# Side-chain substitutions in a minibinder against ParE

The target is the plasmid stabilization system protein ParE from Weeksellaceae.

Target sequence: MAYNVKISPVAKAEVRKAVAYYRKEASLKVAQNFVADYELTLKKIVQKPFFQIYYKDFRGLTFSKYPYIIFYQIDETNKFIFVKAVFNASQDIGKRPK

Starting binder sequence: SKSEFEKEFDEDAKDLSLEELEEFLLVFIFSTSDEMWKQDKKDIKKILRKYYKEHEFDDEFKEAIEKMLKRN

Structure prediction before any mutation:
């Protein structure tokens, strides 16, 4: 049975803020590509949910082209993936958007 | 009455400022796969027409919505 995804209000807001950022600082096309990368990353998680644990029972998967990470938890019993944050790693001095 | 899809959409959109709603709608539009469109386009169009009618969006966002409403 495939996993169902629930996205927290915090994660939804983080995605909206990222879209606003890329639209204003680059272009609508760059913002669209961000959303495509987000959706691809979510798809990878749904297909193979047991990526590296970063902290306690939070797992993460980095985007392919943008400096973002999806942090999520798994409810194996009920087959839910709970996306808790979409973290912008570009705030670290040593990491930059590419 | 509203479908579960529309109820969830409206819950996510409530309490958003106009600017936040525009960004939410862009995320929604950019996230709509061909598969999702095939399954849900009637509901998606209904929702987009509702928000388009009820709000004075900037031209960029109006254009994005209009393109979606014309999508086959």
């Amino acid at each position: 049975m495939a996993y169902n995804v629930k996205i927290s209000p915090v994660a939804k807001a983080e995605v909206r803020k990222a879209v606003a950022y890329y639209r204003k600082e680059a272009s609508l096309k760059v913002a669209q590509n961000f959303v495509a990368d987000y959706e691809l990353t979510l798809k990878k998680i749904v297909q193979k949910p047991f990526f590296q644990i970063y902290y306690k029972d939070f797992r993460g998967l980095t985007f392919s082209k943008y400096p973002y990470i999806i942090f999520y938890q798994i409810d194996e019993t009920n087959k839910f993936i709970f996306v808790k944050a979409v973290f912008n790693a570009s705030q670290d001095i040593g990491k930059r958007p590419k | 009455s509203k479908s579960e899809f529309e109820k969830e959409f409206d819950e996510d959109a409530k309490d958003l400022s106009l600017e936040e709603l525009e960004e939410f709608l862009l995320v929604f539009i950019f996230s709509t796969s061909d598969e999702m469109w095939k399954q849900d386009k009637k509901d998606i169009k209904k929702i987009l027409r509702k928000y388009y009618k009820e709000h004075e969006f900037d031209d960029e966002f109006k254009e994005a919505i209009e393109k979606m409403l014309k999508r086959n």

Nothing here is measured in the lab: all structures and all effects on binding are a model's predictions.

V27I, in helix 2 of the binder, is expected to reduce affinity relative to the starting design, which serves as the reference until a variant improves on it. Valine sits against the target's V15 and V19, and isoleucine keeps both while also reaching R16. The extra contact brings no benefit, perhaps because the larger side chain crowds an already snug fit.

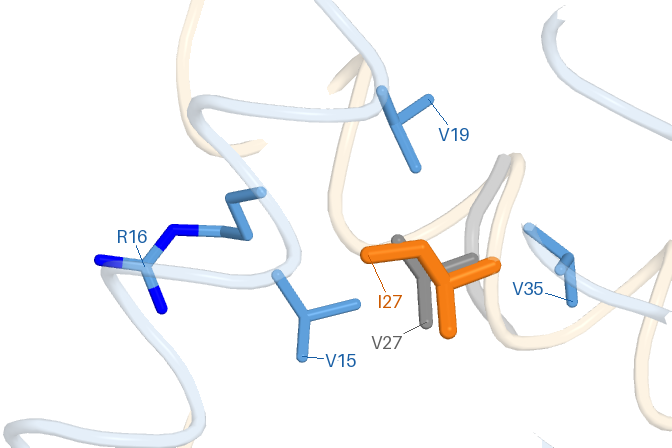
V27I beside target V15, R16, V19 and V35, with the old side chain in gray, the new one in orange and target residues in blue. Throughout, dashed lines are the polar contacts of just the one model drawn; the discussion ignores those that don't recur across predictions.

With F30Y, also in helix 2, the design is expected to be a far weaker binder. The phenylalanine ring lies in a patch formed by the target's L28, A31, Q32 and V35, whereas the tyrosine version cannot be placed reliably on ParE. Only a hydroxyl separates the two, which suggests that this largely nonpolar patch lacks the room or a hydrogen-bond partner for it.

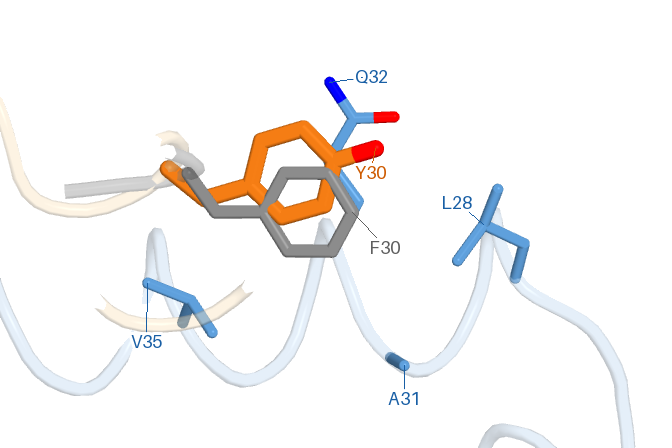
F30Y with target L28, A31, Q32 and V35.

Next door on the binder, S31G is predicted to diminish binding. Serine rests against the target's E39 and hydrogen-bonds to it, while glycine only grazes V35 and E39. Losing the hydroxyl is a likely cause, and glycine's flexibility may also loosen the helix.

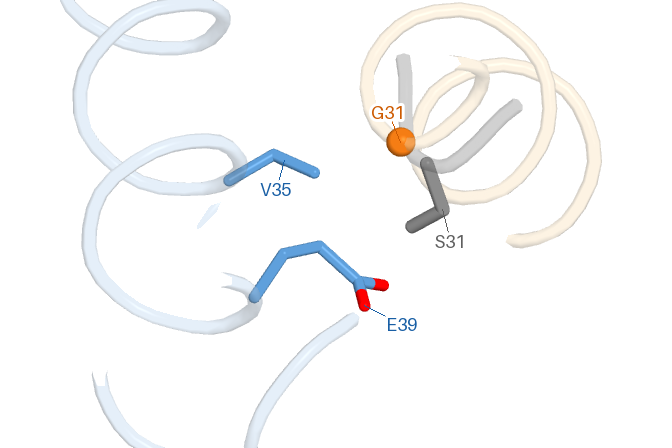
S31G near target V35 and E39.

In helix 1 of the binder, D12P is expected to hurt badly. The aspartate lies against the target's K12 and forms a salt bridge with it, but with proline no dependable binding arrangement emerges. Proline removes the charge and cannot donate a backbone hydrogen bond, so it may distort the helix as well.

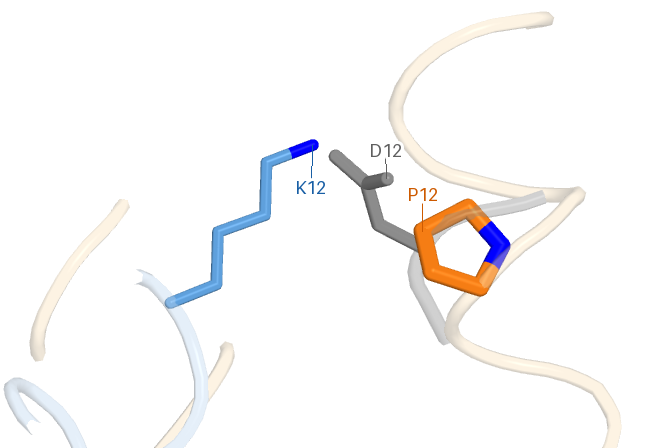
D12P overlaid on the reference's pose, with target K12.

F30N is predicted to diminish binding sharply. The model cannot settle on a complex once asparagine replaces the ring that covers the target's L28, A31, Q32 and V35. A short, polar amide is presumably a poor stand-in for that broad hydrophobic surface.

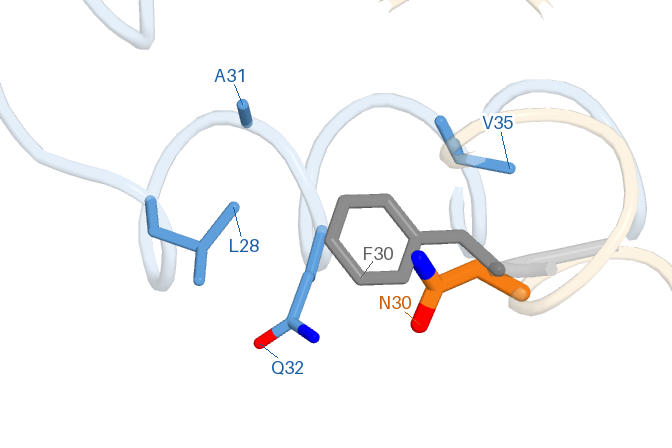
F30N alongside target L28, A31, Q32 and V35.

E22Q, in helix 2 of the binder, is expected to enhance affinity greatly. Neither glutamate nor glutamine makes a lasting contact with ParE here, so the contacts do not explain the gain. Removing one charge from an acidic stretch might ease repulsion within the binder. This design becomes the reference, and Q22 is carried forward.

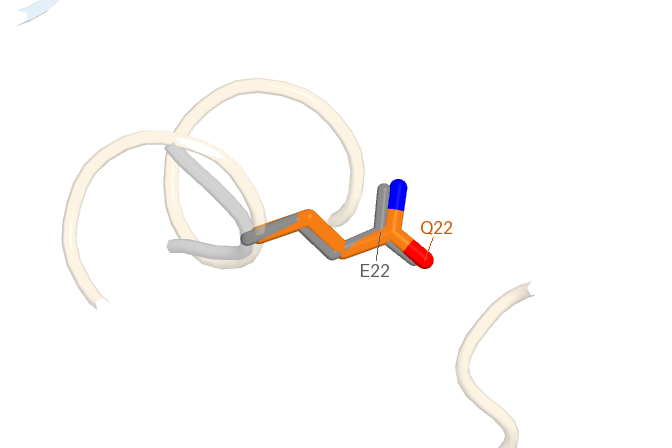
E22Q, with no target residue near enough to draw.

The E20K design is expected to be a much weaker binder than the new reference. This helix 2 glutamate only brushes the target's R16, yet with lysine the binder has no convincing placement. So light a contact hardly accounts for the loss, but charge acts at a distance, and a lysine may be repelled by R16 and the target's other nearby basic residues.

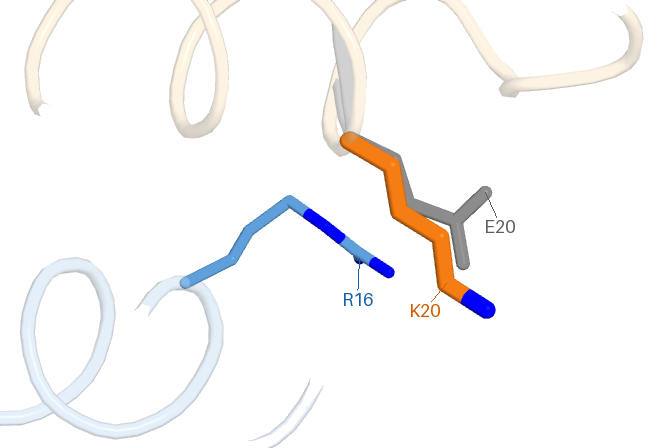
E20K superimposed on the reference's pose, with target R16.

S31R is expected to hurt. Arginine trades serine's hydrogen bond to the target's E39 for a salt bridge and lies against V35, Y38 and E39. That looks like a richer interface, but pinning down a long, flexible side chain may cost more than it returns. Taken with the glycine result, this suggests that a small hydrogen-bonding residue suits the position.

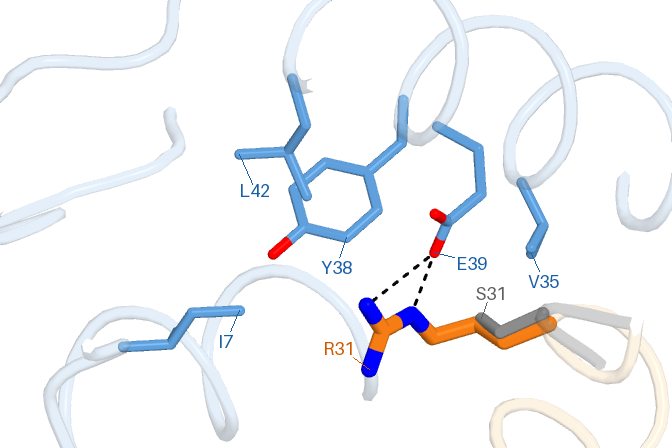
S31R among target I7, V35, Y38, E39 and L42.

A large drop in affinity is expected from E23L, in helix 2 of the binder. In the reference, the glutamate sits against the target's A20 and forms a salt bridge with R23. The leucine design yields no trustworthy complex. Leucine could in principle cover an alanine, but it cannot pair with an arginine, which points to the charge as the important feature.

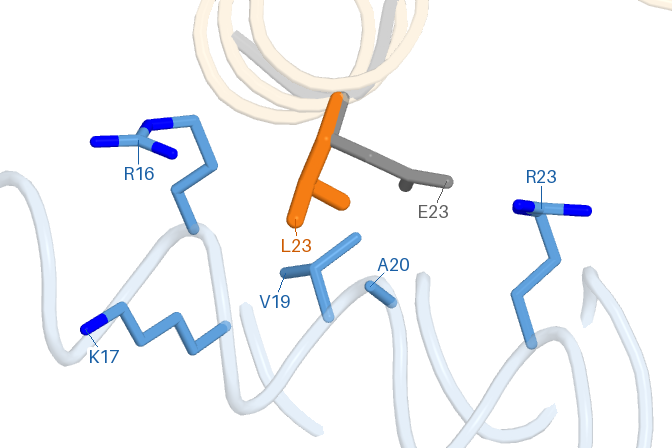
E23L laid over the reference's pose, with target R16, K17, V19, A20 and R23.

L26M, one turn along the same helix, is predicted to diminish binding severely. Leucine nestles against the target's V19 and L28. With methionine the binder docks differently, and the new side chain has no consistent partner on ParE. Both residues are hydrophobic, so leucine's branched shape seems to matter.

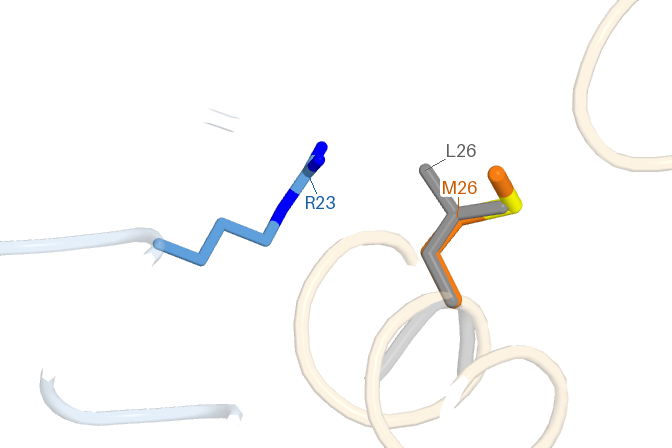
L26M near target R23, with the old binder laid onto the new pose.

L26T is expected to make a far weaker binder. With threonine in place of the leucine that meets the target's V19 and L28, the binding arrangement becomes uncertain. Threonine is branched, but it is probably too short and too polar to span those two nonpolar side chains.

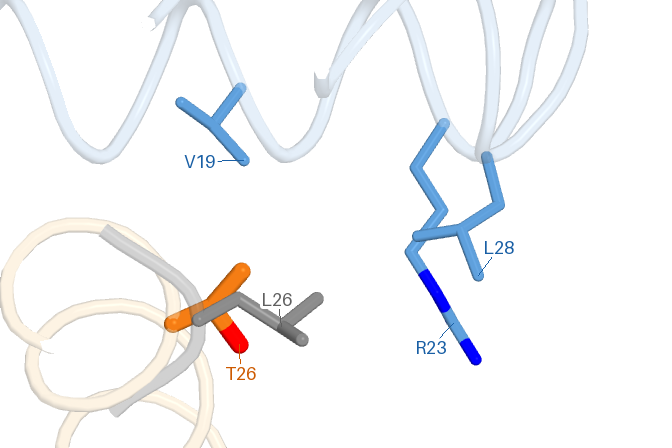
L26T with target V19, R23 and L28.

At the neighboring binder position, L25V is predicted to boost binding. Neither leucine nor valine holds a steady contact with ParE, but the binder's loop residue L16 now rests against the target's R16. The effect appears indirect, possibly a small adjustment in how the binder packs internally. This design, carrying Q22 and V25, is now the reference.

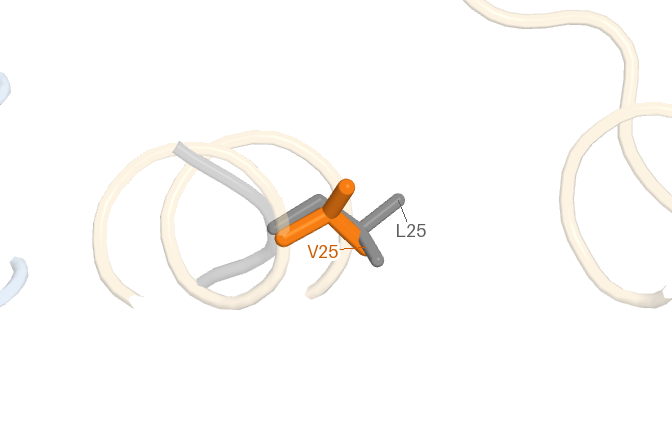
L25V, with no target residue close enough to be shown.

F30S is expected to reduce affinity steeply. Where phenylalanine covers the target's L28, A31, Q32 and V35, serine reaches only V35. Elsewhere, binder L26 gains a contact with target V19, while binder V27 loses one with target R16. Leaving most of the ring's patch uncovered is the likeliest reason for the drop.

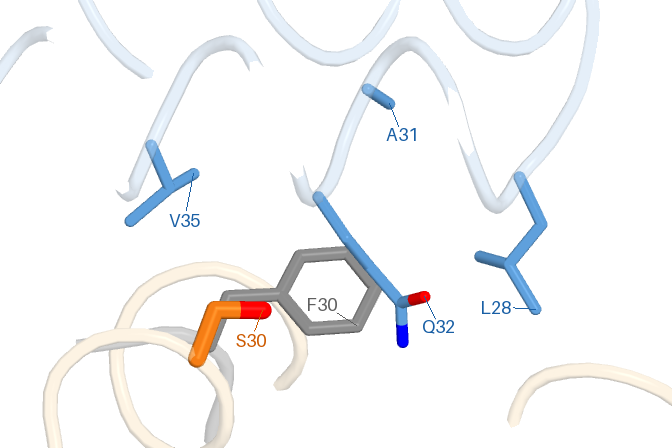
F30S next to target L28, A31, Q32 and V35.

F30L is expected to hurt a great deal. Leucine keeps the ring's contacts with the target's Q32 and V35 but gives up L28 and A31. Hydrophobic character alone appears insufficient here without phenylalanine's size and flat shape.

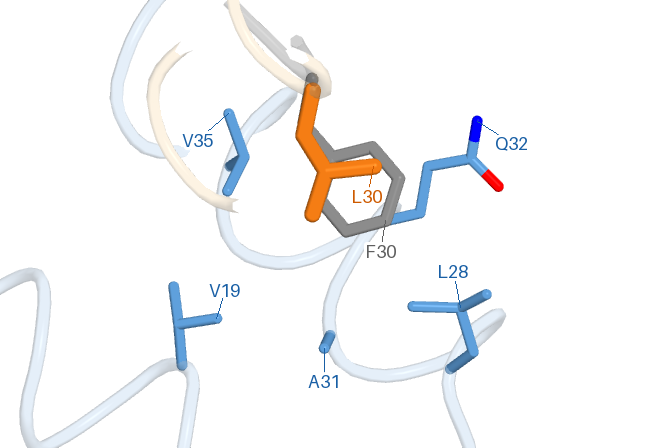
F30L with target V19, L28, A31, Q32 and V35.

E19D, early in helix 2 of the binder, is predicted to leave binding about the same. Glutamate forms a salt bridge with the target's K24, and the shorter aspartate makes no persistent contact. That bridge may be worth little, as is common for ion pairs exposed to water, or a nearby negative charge may suffice. The reference keeps E19.

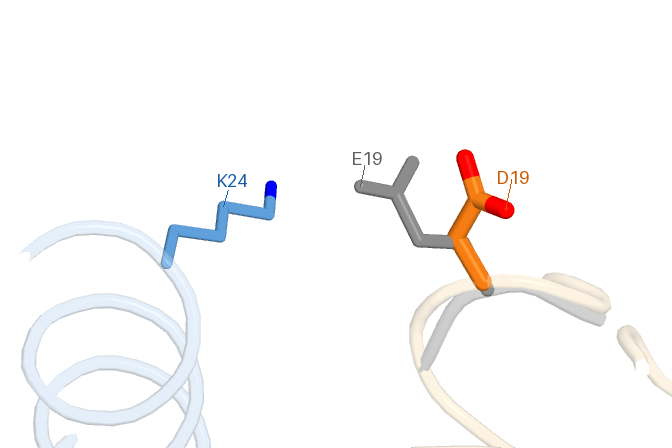
E19D near target K24.

With F24L in helix 2, the design is expected to be a stronger binder. Both side chains lie against the target's R16, and the leucine design adds a salt bridge between binder E8 and target K12. The smaller residue may let helix 1 settle more favorably against ParE. L24 joins Q22 and V25 in the reference.

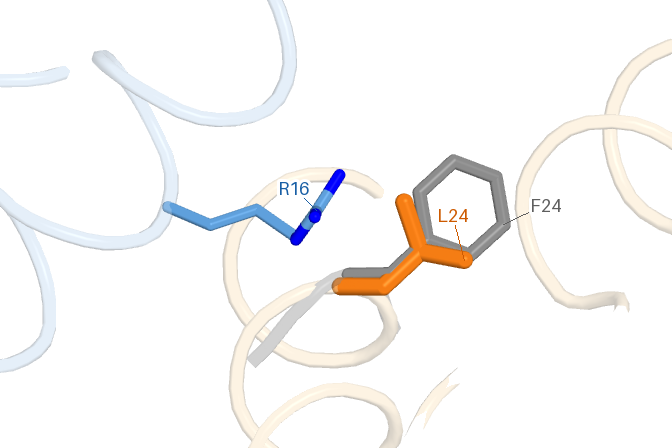
F24L beside target R16.

Made on this updated reference, F30L is predicted to diminish binding heavily. This time leucine touches the same target residues as the ring: L28, A31, Q32 and V35. Binder L26 also gains contacts with target V19 and R23. However, binder E23 loses its salt bridge to target R23, binder V27 leaves target V15, and binder S31 loses its hydrogen bond to target E39. One reading is that leucine can cover the patch only if the helix shifts at the expense of other interactions.

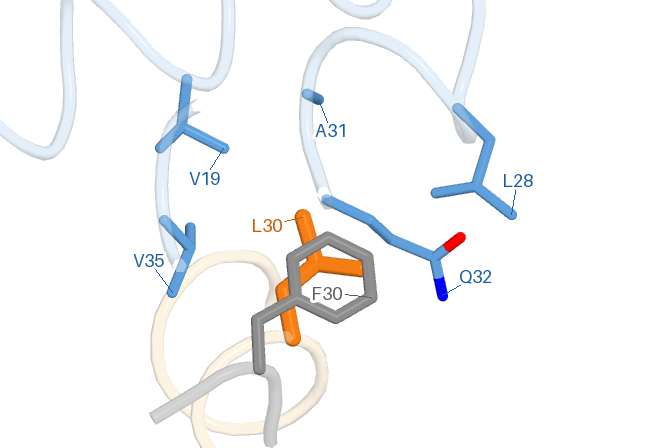
F30L in the L24 background, with target V19, L28, A31, Q32 and V35.

Little change in affinity is expected from D12E. The longer glutamate still lies against the target's K12, but its salt bridge moves from K12 to R16, and the bridge from binder E8 to target K12 disappears. These changes seem to balance out, suggesting that either acid can serve beside these basic residues. The reference retains D12.

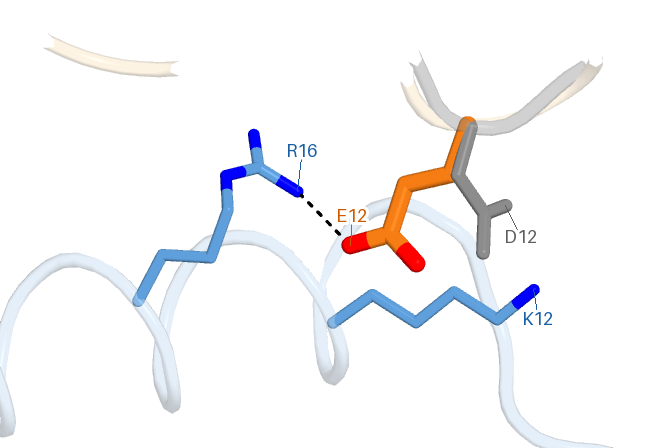
D12E with target K12 and R16.

The E23V design is expected to be a much weaker binder. Glutamate touches the target's A20 and pairs with R23, whereas valine leaves the model without a reliable complex. As with leucine at this position, the missing negative charge is a plausible cause, and valine's low helix propensity may add to it.

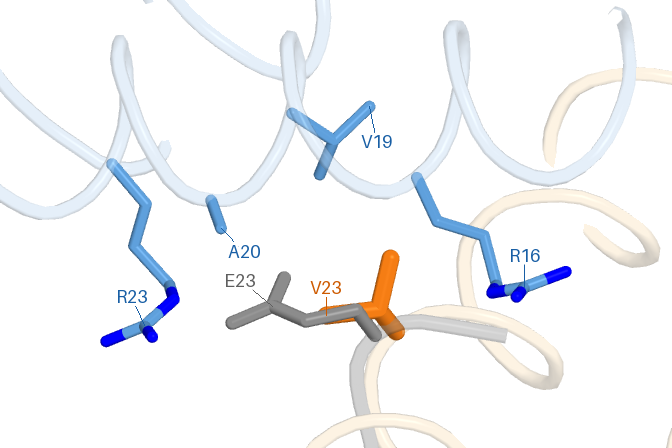
E23V placed on the reference's pose, with target R16, V19, A20 and R23.

The best design in the series combines E22Q, F24L and L25V. Its interface is modelled with confidence, and it is expected to be a far stronger binder than the starting design.

Final binder sequence: SKSEFEKEFDEDAKDLSLEELQELVLVFIFSTSDEMWKQDKKDIKKILRKYYKEHEFDDEFKEAIEKMLKRN

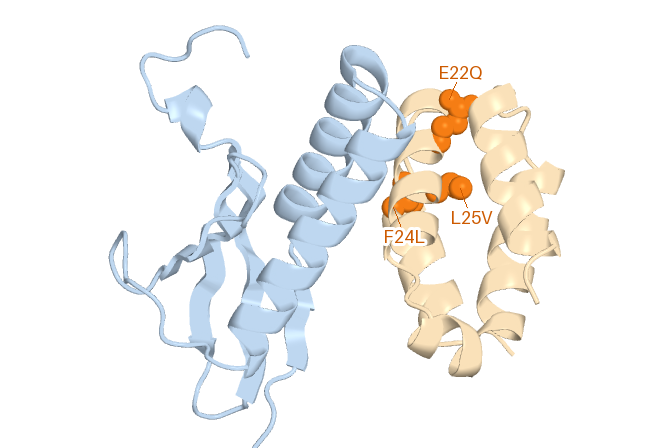
The whole final complex, with the target in pale blue, the binder in pale orange and the side chains that differ from the start as orange spheres.

The predictions favor a binder that presents a closely fitted hydrophobic stripe along helix 2. Position 30 calls for phenylalanine over the target's L28, A31, Q32 and V35, since tyrosine, leucine, asparagine and serine all fare far worse. Binder position 26 favors leucine against target L28, ahead of methionine or threonine. Binder position 27 favors valine over isoleucine against target V15, R16 and V19, and position 24 favors leucine over phenylalanine beside target R16.

Around that stripe, the predictions favor acidic binder residues facing ParE's basic ones. Glutamate at binder position 23, paired with target R23, appears especially important. Either acid serves at binder positions 12 and 19, and a small serine at 31 suits target E39. Binder E8 meets target K12, binder L16 meets target R16, and binder E60 and F61 meet target R23, though none of these binder positions is varied here. Away from direct contact, glutamine at 22 and valine at 25 are expected to help, so such positions deserve attention too.

The predictions argue against proline at binder position 12, lysine at 20, nonpolar residues at 23, and glycine or arginine at 31. They also warn against choosing a larger side chain simply because it touches more of ParE, since at both 27 and 31 the added contacts come with weaker predicted binding.